The target is Immunity protein 22 from Janthinobacterium.

Target sequence: MGAYGVDGAGRAAKDGEAVSVSDSVPIVHVFVCSGRFASREALQAYLAPTYTEDGDEVPSPFFLETGLTCYEPACFESAMLASPAPLAQLLDGVSYGDSWLAQACADAAAQGVLADTCVCVFAPNQLAHPQRSSLYYVGSYAYAGG

Starting antibody Fv: VH: QVQLQESGPGLVAPSQSLSITCTVSGFSLTSYHMNWVRQPPGKGLEWLGMIWRAGSTSYNSALKSRLSISKDNSKSQVFLKMNSLHTDDTARYYCARDDPDDIAYWGQGTTLTVSS VL: DIVLTQSPASLSASVGETVTITCRASGNAYNRLAWYQQKQGKSPQLLVYSASYLADGVPSRFSGSGSGTQYSLKINSLQPEDFGSYYCQHSGYKSYTFGGGTKLEIK

In silico complex, binder last:
Amino acid sequence: MGAYGVDGAGRAAKDGEAVSVSDSVPIVHVFVCSGRFASREALQAYLAPTYTEDGDEVPSPFFLETGLTCYEPACFESAMLASPAPLAQLLDGVSYGDSWLAQACADAAAQGVLADTCVCVFAPNQLAHPQRSSLYYVGSYAYAGG
Amino acid sequence: QVQLQESGPGLVAPSQSLSITCTVSGFSLTSYHMNWVRQPPGKGLEWLGMIWRAGSTSYNSALKSRLSISKDNSKSQVFLKMNSLHTDDTARYYCARDDPDDIAYWGQGTTLTVSS
Amino acid sequence: DIVLTQSPASLSASVGETVTITCRASGNAYNRLAWYQQKQGKSPQLLVYSASYLADGVPSRFSGSGSGTQYSLKINSLQPEDFGSYYCQHSGYKSYTFGGGTKLEIK
């Protein structure tokens, strides 16, 4: 079981309780694309919601496409390279990689993936339909801390 | 409203080339990949190729040497060219919008007959 | 490239029956498999995407299932408007493939 995002245990003092975590195995969702984002800023504009002056969330394109329900930005990891490469190069140093990276890279290789961008979405983020992303959805993988 | 309309020559002689234009409306070609699919009379669907939103292309490996897909984003047009036509290239040709992992929007198709 | 083998190639059934059409992939399709209905003289229409999700507006009597190399489309309580041809389709990274089709005739 991996760790959840920054506010899991520290959820609002108003509640007075630590947020209990699910017994379910945490899942990472893996996406790739090539030639789509000219800069890190363009990628972030696609991924991250914005907020109105009153604090209301404006969903990002990624949020709307995948049905993101629990947004925790600290649990998004992304990488961009200058040119397309196998997924293993994009995921160098990814969180919890010992437990899931080999399978993700095998799946990507079997599908012929060469990409310059990847996005990994870790728990507690939840995607209702990751397959509806306009990014290439590689798969979802159980992962373990440590 | 998403619309796709194919326009082609109808009848072409063997060994000549095919050019078909797909004109789209209701969406931008910079936002979606586009597919070409054909169907010979009484037969199944055959994927021909796609052009990615950024302009790169992929083709059916069996037909790759004869196919070229291009587009003009400003005119909302996608183009299919096929060289060295044979009579078994007789088919209905469709363009279709790629909504990743599915092809939800299809044109009506245009018929090509390859005959002497 | 993934090769898709559909079976049966043709099928006759009565209104109200349940039918199942299968699609076998030559390698793992990673649930990137869609189903289409095509009525005579019309363009294909998407029924199922990502192996098991119904497209908008598709009646709930349709369902998709499967994983790996084995996929199925099930039609419960067959209606007269369900006759036509059915195709599975794999959406690979740079290559798409259609199955050979199944012609469904209503008795």

Each effect reported here is judged from a modelled interface, so structures and outcomes alike are computed rather than measured.

The first variant combines H:D102W, L:Y30H and L:Y53T, and its predicted binding is far inferior to that of the starting design, our initial reference. (H: and L: mark the binder's heavy and light chains, each numbered sequentially; target residues have no prefix.) In the reference, H:D102 forms a salt bridge with R132, L:Y30 rests against the helix residues D107, A110 and Q111, and L:Y53 lies against Q131. The variant cannot be placed reliably on the target. Giving up a charge pair and two tyrosine rings could explain that, though their effects cannot be separated.

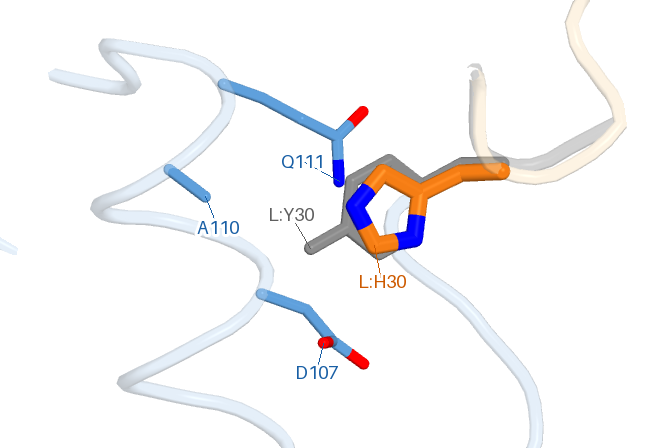
L:Y30H beside D107, A110 and Q111, overlaid on the reference pose, with the old side chain in gray, the new one in orange and target residues in blue. Only one of the repeated predictions is pictured each time, with dashes for its possible hydrogen bonds; the discussion ignores those that don't recur across predictions.

With L:Y93D, the modelled association deteriorates sharply. This CDR-L3 tyrosine sits against G112, V113 and Y136 and hydrogen bonds to the backbone of L114, while its own backbone bonds to Y136. With aspartate, no convincing complex emerges. A short, charged side chain is probably a poor substitute for a ring on this largely nonpolar patch.

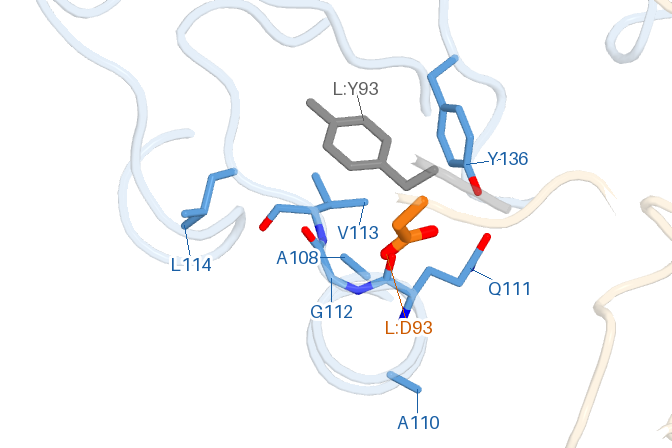
L:Y93D overlaid on the reference pose, near G112, V113, L114 and Y136.

The prediction for L:S50Q, L:Y53K and L:Y93P together is a large loss. The first two positions, in CDR-L2, originally touch Q131, and the variant's placement is too uncertain to show new contacts. Proline removes the ring at L:93 and constrains the backbone, which makes it a plausible culprit, but the other replacements may contribute.

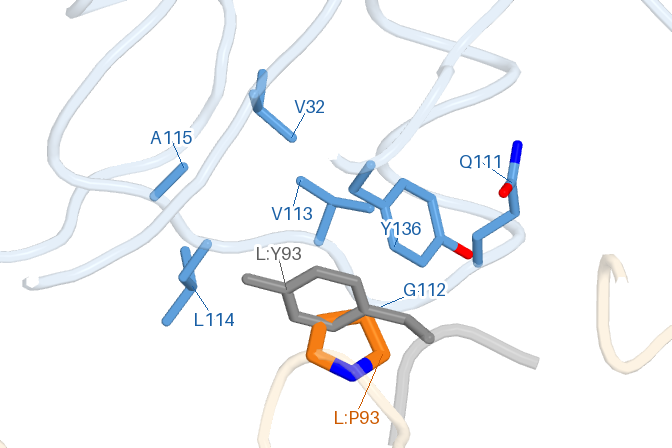
L:Y93P with V32, G112, V113, L114 and Y136 among the surrounding target residues.

Incorporating H:R53K, H:A54R and L:Y49K is expected to reduce affinity greatly. In the reference, CDR-H2 holds H:R53 near the like-charged R36 and H:A54 just within reach of G35, while the framework residue L:Y49 leans on Q131 and R132. The variant finds no dependable binding position. It adds positive charge near two target arginines, so repulsion is a reasonable guess at the cause.

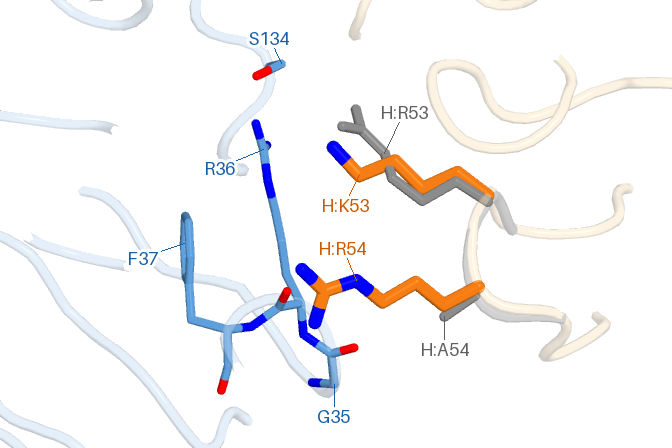
H:A54R and H:R53K overlaid on the reference pose, near G35, R36, F37 and S134.

In the L:R32Y variant, predicted binding is much weaker than in the reference. The CDR-L1 arginine lies against Y136 and hydrogen bonds both to that residue and to the backbone of Y137. Tyrosine leaves the complex poorly defined. Although it too can hydrogen bond, its rigid ring probably cannot reproduce arginine's flexible reach toward this strand.

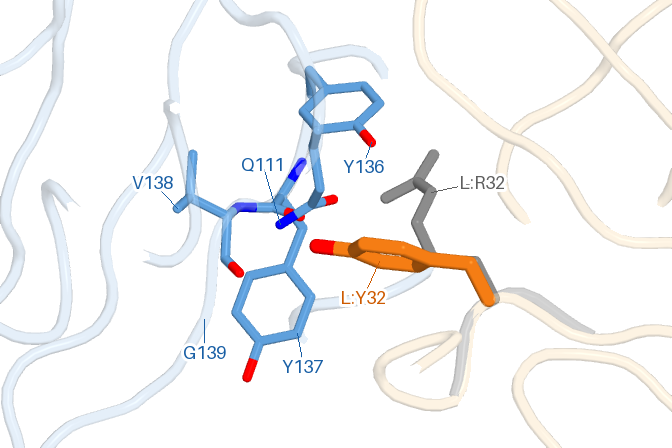
L:R32Y overlaid on the reference pose, beside Q111 and the stretch from Y136 to G139.

Set against the same reference, L:R32L also proves far inferior in computed binding, again without a trustworthy pose. Leucine offers a nonpolar surface for Y136, but its side chain cannot hydrogen bond. With both an aromatic and an aliphatic substitute falling short, the position seems to depend on arginine's combination of length, charge and hydrogen bond donors.

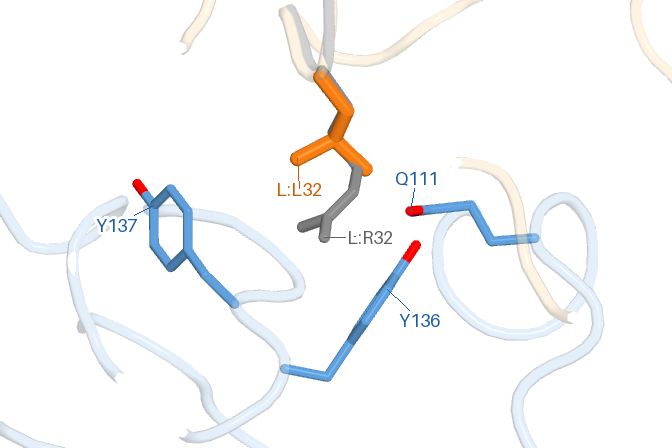
L:R32L overlaid on the reference pose, beside Q111, Y136 and Y137.

With H:D99Y, the predicted association improves. The CDR-H3 aspartate has no consistent contact with the target, whereas tyrosine hydrogen bonds to the backbone of R132 and settles against the loop residues S133 and S134. The binder shifts, and H:D101 gains a salt bridge with R132. Some packing is given up: H:P100 on S134, L:Y49 on R132 and L:S50 on Q131. A ring long enough to reach the target apparently outweighs those losses, and this variant becomes the reference.

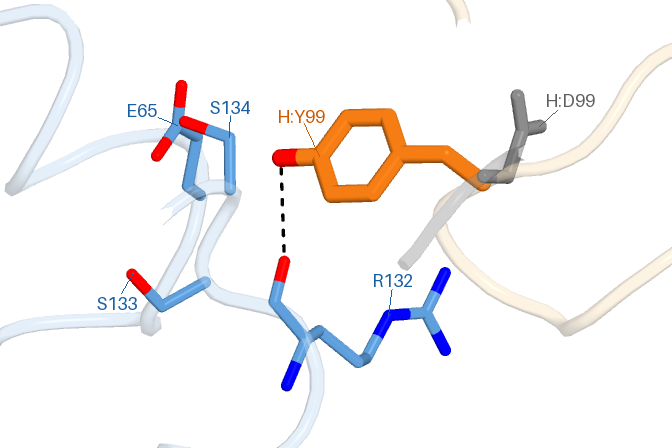
H:D99Y beside E65, R132, S133 and S134.

The computed verdict on H:D101G is essentially no change. Glycine gives up the new salt bridge and makes no lasting contact of its own. H:P100 also comes away from R132 and L:Y93 from G112, while L:S50 regains Q131. The salt bridge therefore looks dispensable, perhaps because water competes well for those charges. The reference keeps H:D101.

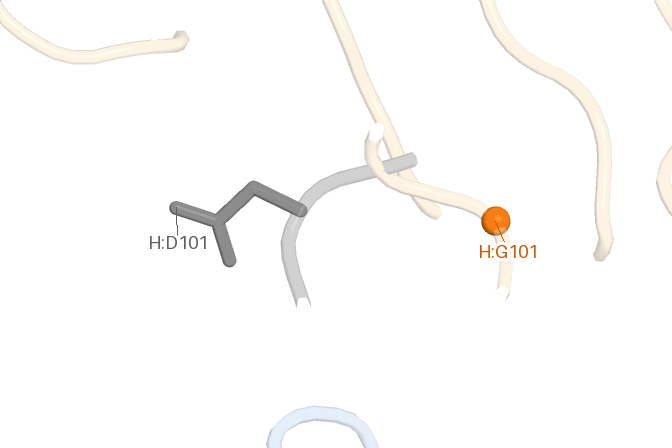
H:D101G with the earlier binder overlaid on the new pose and no target residue close enough to draw.

Incorporating L:S50L is predicted to reduce affinity. Serine only grazes Q131 in the current reference, and leucine makes fuller contact with it. However, the binder moves, separating H:Y99 from S134 and both H:P100 and H:D101 from R132. Extra bulk in CDR-L2 seems to buy a local contact at the expense of the fit of CDR-H3.

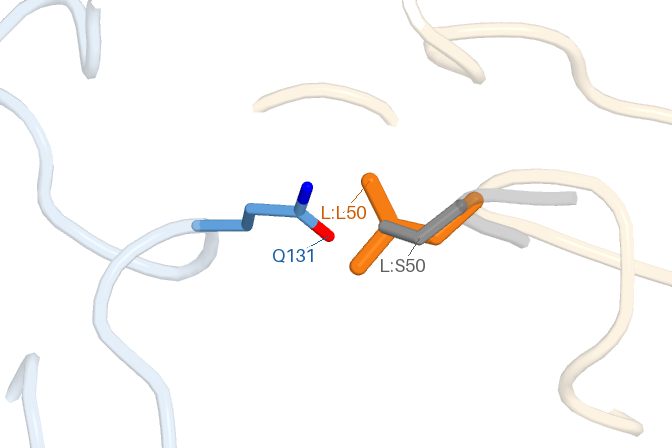
L:S50L next to Q131.

In the variant carrying H:Y99W, L:R32P and L:Y53F, modelled binding is far weaker than in the reference. The replacements alter the tyrosine that engages R132, S133 and S134, the arginine that bonds to Y136, and a tyrosine that now only brushes Q131. No reliable arrangement is found. The earlier results at L:32 cast suspicion on the proline, so this says little about tryptophan at H:99 by itself.

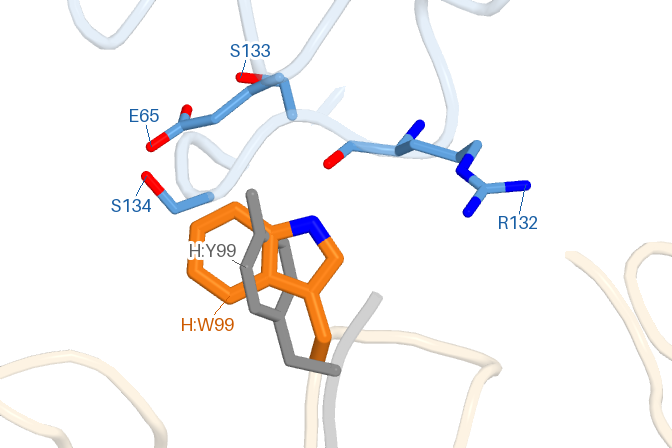
H:Y99W overlaid on the reference pose, near E65, R132, S133 and S134.

When H:I103G, L:A29S and L:K94G are jointly compared with the reference, predicted binding comes out far inferior. Neither H:I103 nor L:A29 touches the target consistently, and L:K94 only skims G112, yet the variant has no well-defined pose. The contacts do not explain this. One possibility is that the new glycines loosen CDR-H3 and CDR-L3.

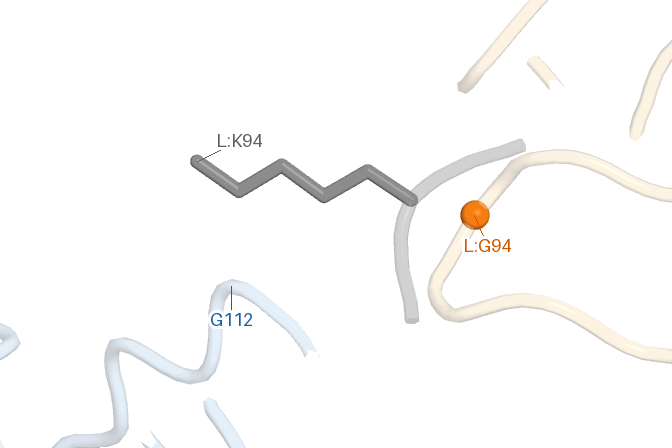
L:K94G next to G112.

With L:Y30N, L:Y49D and L:D56E, the computed association worsens greatly. L:Y30 hydrogen bonds to D107 in the reference and covers D107, A110 and Q111. In the variant's shifted pose, asparagine instead meets Y137 and the backbone of V138. At L:49, a hydrogen bond to R132 becomes a salt bridge, while L:56 makes no stable contact either way.

Elsewhere, L:N31 and L:S50 pick up Q131 and L:Y53 reaches H129, but H:P100 and H:D101 lose R132. These new contacts may simply be poor compensation for losing the ring against the helix, although no replacement is tested alone.

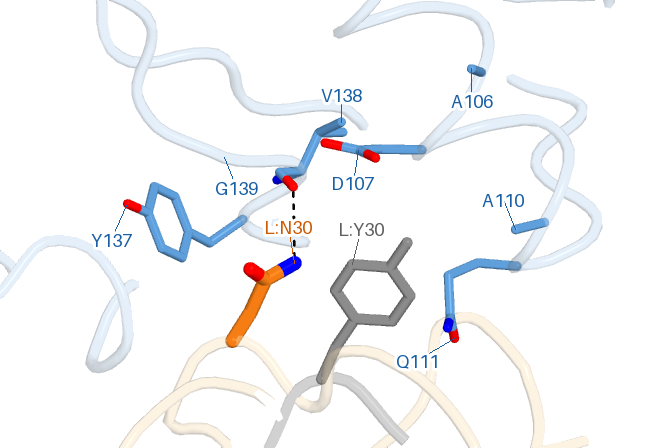
L:Y30N with D107, A110, Q111, Y137 and V138 among the target residues shown.

The prediction for L:Y30F, L:R32I and L:G92Y is a heavy loss, and the variant cannot be positioned with confidence. Phenylalanine lacks the hydroxyl that presumably bonds to D107, and isoleucine cannot supply arginine's hydrogen bond to Y136. Tyrosine also adds bulk where glycine lightly touches Y136. Any of these could matter, and the result agrees with the other losses on replacing L:R32.

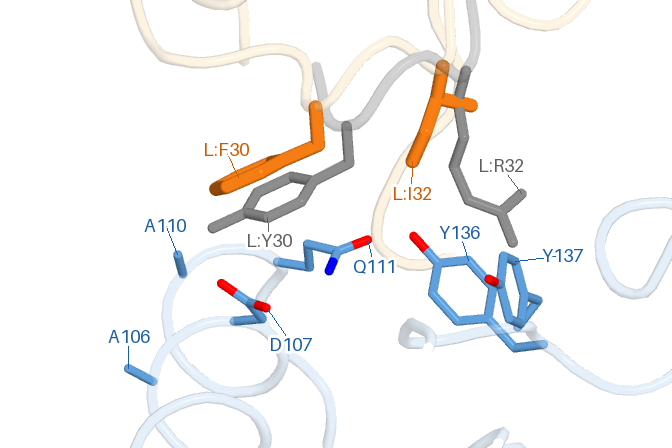
L:Y30F and L:R32I overlaid on the reference pose, near D107, A110, Q111, Y136 and Y137.

Introducing H:D98S is expected to lower affinity. Neither side chain makes sustained contact with the target, but other residues respond: H:Y99 gains a hydrogen bond to S134, L:Y49 packs against R132, and H:D101 loses its salt bridge. Since H:D101G loses that bridge at no clear cost, these changes are an incomplete explanation. H:D98 may help to shape CDR-H3.

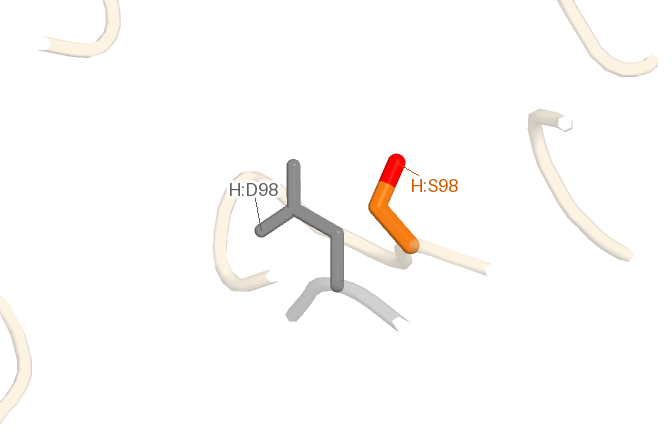
H:D98S, with no target residue near enough to be shown.

In the variant with H:I103T, L:Y49L and L:Y93W, predicted binding is stronger than in the reference. Tryptophan keeps tyrosine's contacts with G112, V113 and Y136 and spreads onto V32, C33, S34, L114 and A115. The hydrogen bond to the L114 backbone goes, and the backbone of L:W93 bonds to Y136. Leucine at L:49 gives up a hydrogen bond to R132, while H:103 still has no regular contact.

As the pose adjusts, H:R53 comes to rest against R36 and H:P100 moves from R132 to S134. The broader ring is the likeliest source of the gain, but it is not tested separately. All three replacements pass into the new reference.

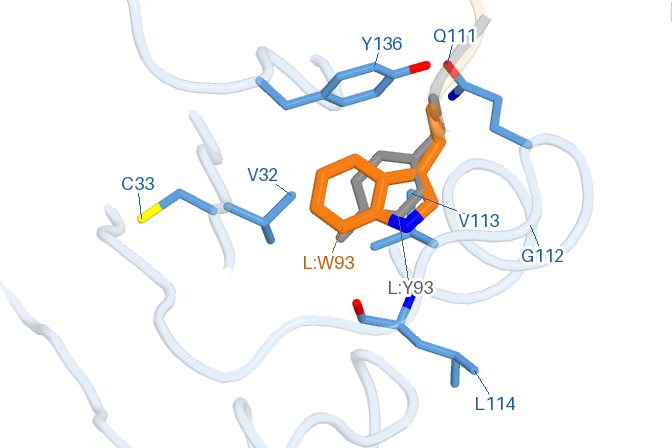
L:Y93W among V32, C33, Q111, G112, V113, L114 and Y136.

Set against that reference, a variant with H:D98I, H:P100T and L:W93T is far inferior in predicted binding and yields no credible pose. Threonine is probably too small to cover tryptophan's patch. The variant also removes the proline lying against S133 and S134 and the noncontacting H:D98, so the blame may be shared.

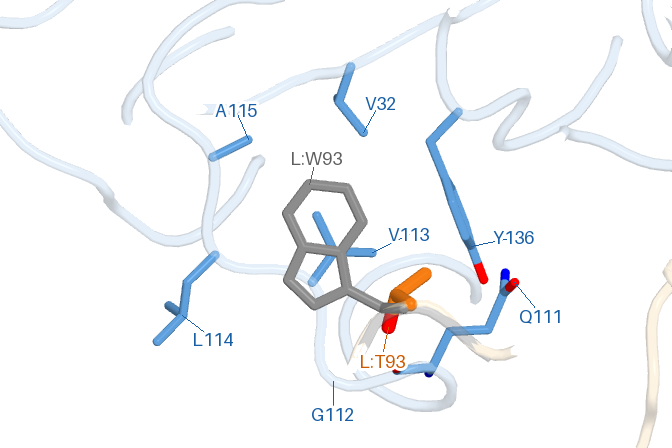
L:W93T overlaid on the reference pose, near V32, G112, V113, L114, A115 and Y136.

The best design overall therefore carries H:D99Y, H:I103T, L:Y49L and L:Y93W. Its predicted binding is far better than that of the starting design, with moderate confidence in the modelled interface.

Final sequence: VH: QVQLQESGPGLVAPSQSLSITCTVSGFSLTSYHMNWVRQPPGKGLEWLGMIWRAGSTSYNSALKSRLSISKDNSKSQVFLKMNSLHTDDTARYYCARDYPDDTAYWGQGTTLTVSS VL: DIVLTQSPASLSASVGETVTITCRASGNAYNRLAWYQQKQGKSPQLLVLSASYLADGVPSRFSGSGSGTQYSLKINSLQPEDFGSYYCQHSGWKSYTFGGGTKLEIK

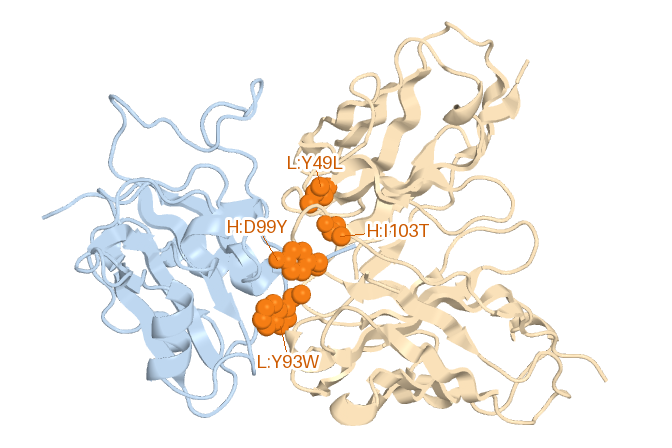
The final complex, with the target in pale blue, the binder in pale orange and side chains that differ from the start as orange spheres.

Against this target, the predictions favor a large aromatic side chain at L:93, with tryptophan covering V32 to S34, G112 to A115 and Y136 in the best design. They also favor arginine at L:32 to hydrogen bond with Y136. Tyrosine at L:30 appears to suit the helix at D107 and Q111, though it is only ever replaced alongside other residues. At Q131, the favored design pairs a small serine at L:50 with a hydrogen-bonding tyrosine at L:53.

On the heavy chain, H:W52, H:R53 and H:A54 meet S34, R36 and G35 respectively, and H:P100 lies against S133 and S134. Tyrosine is preferred to aspartate at H:99, although the contacts it first makes are not among the main ones in the final model.

The predictions argue against small or charged residues at L:93, replacing L:R32, and leucine's bulk at L:50. More tentatively, they discourage extra positive charge near R36 and R132. They also suggest caution with residues that make little or no contact, since changing H:D98 or placing glycines at H:103 and L:94 accompanies weaker predicted binding.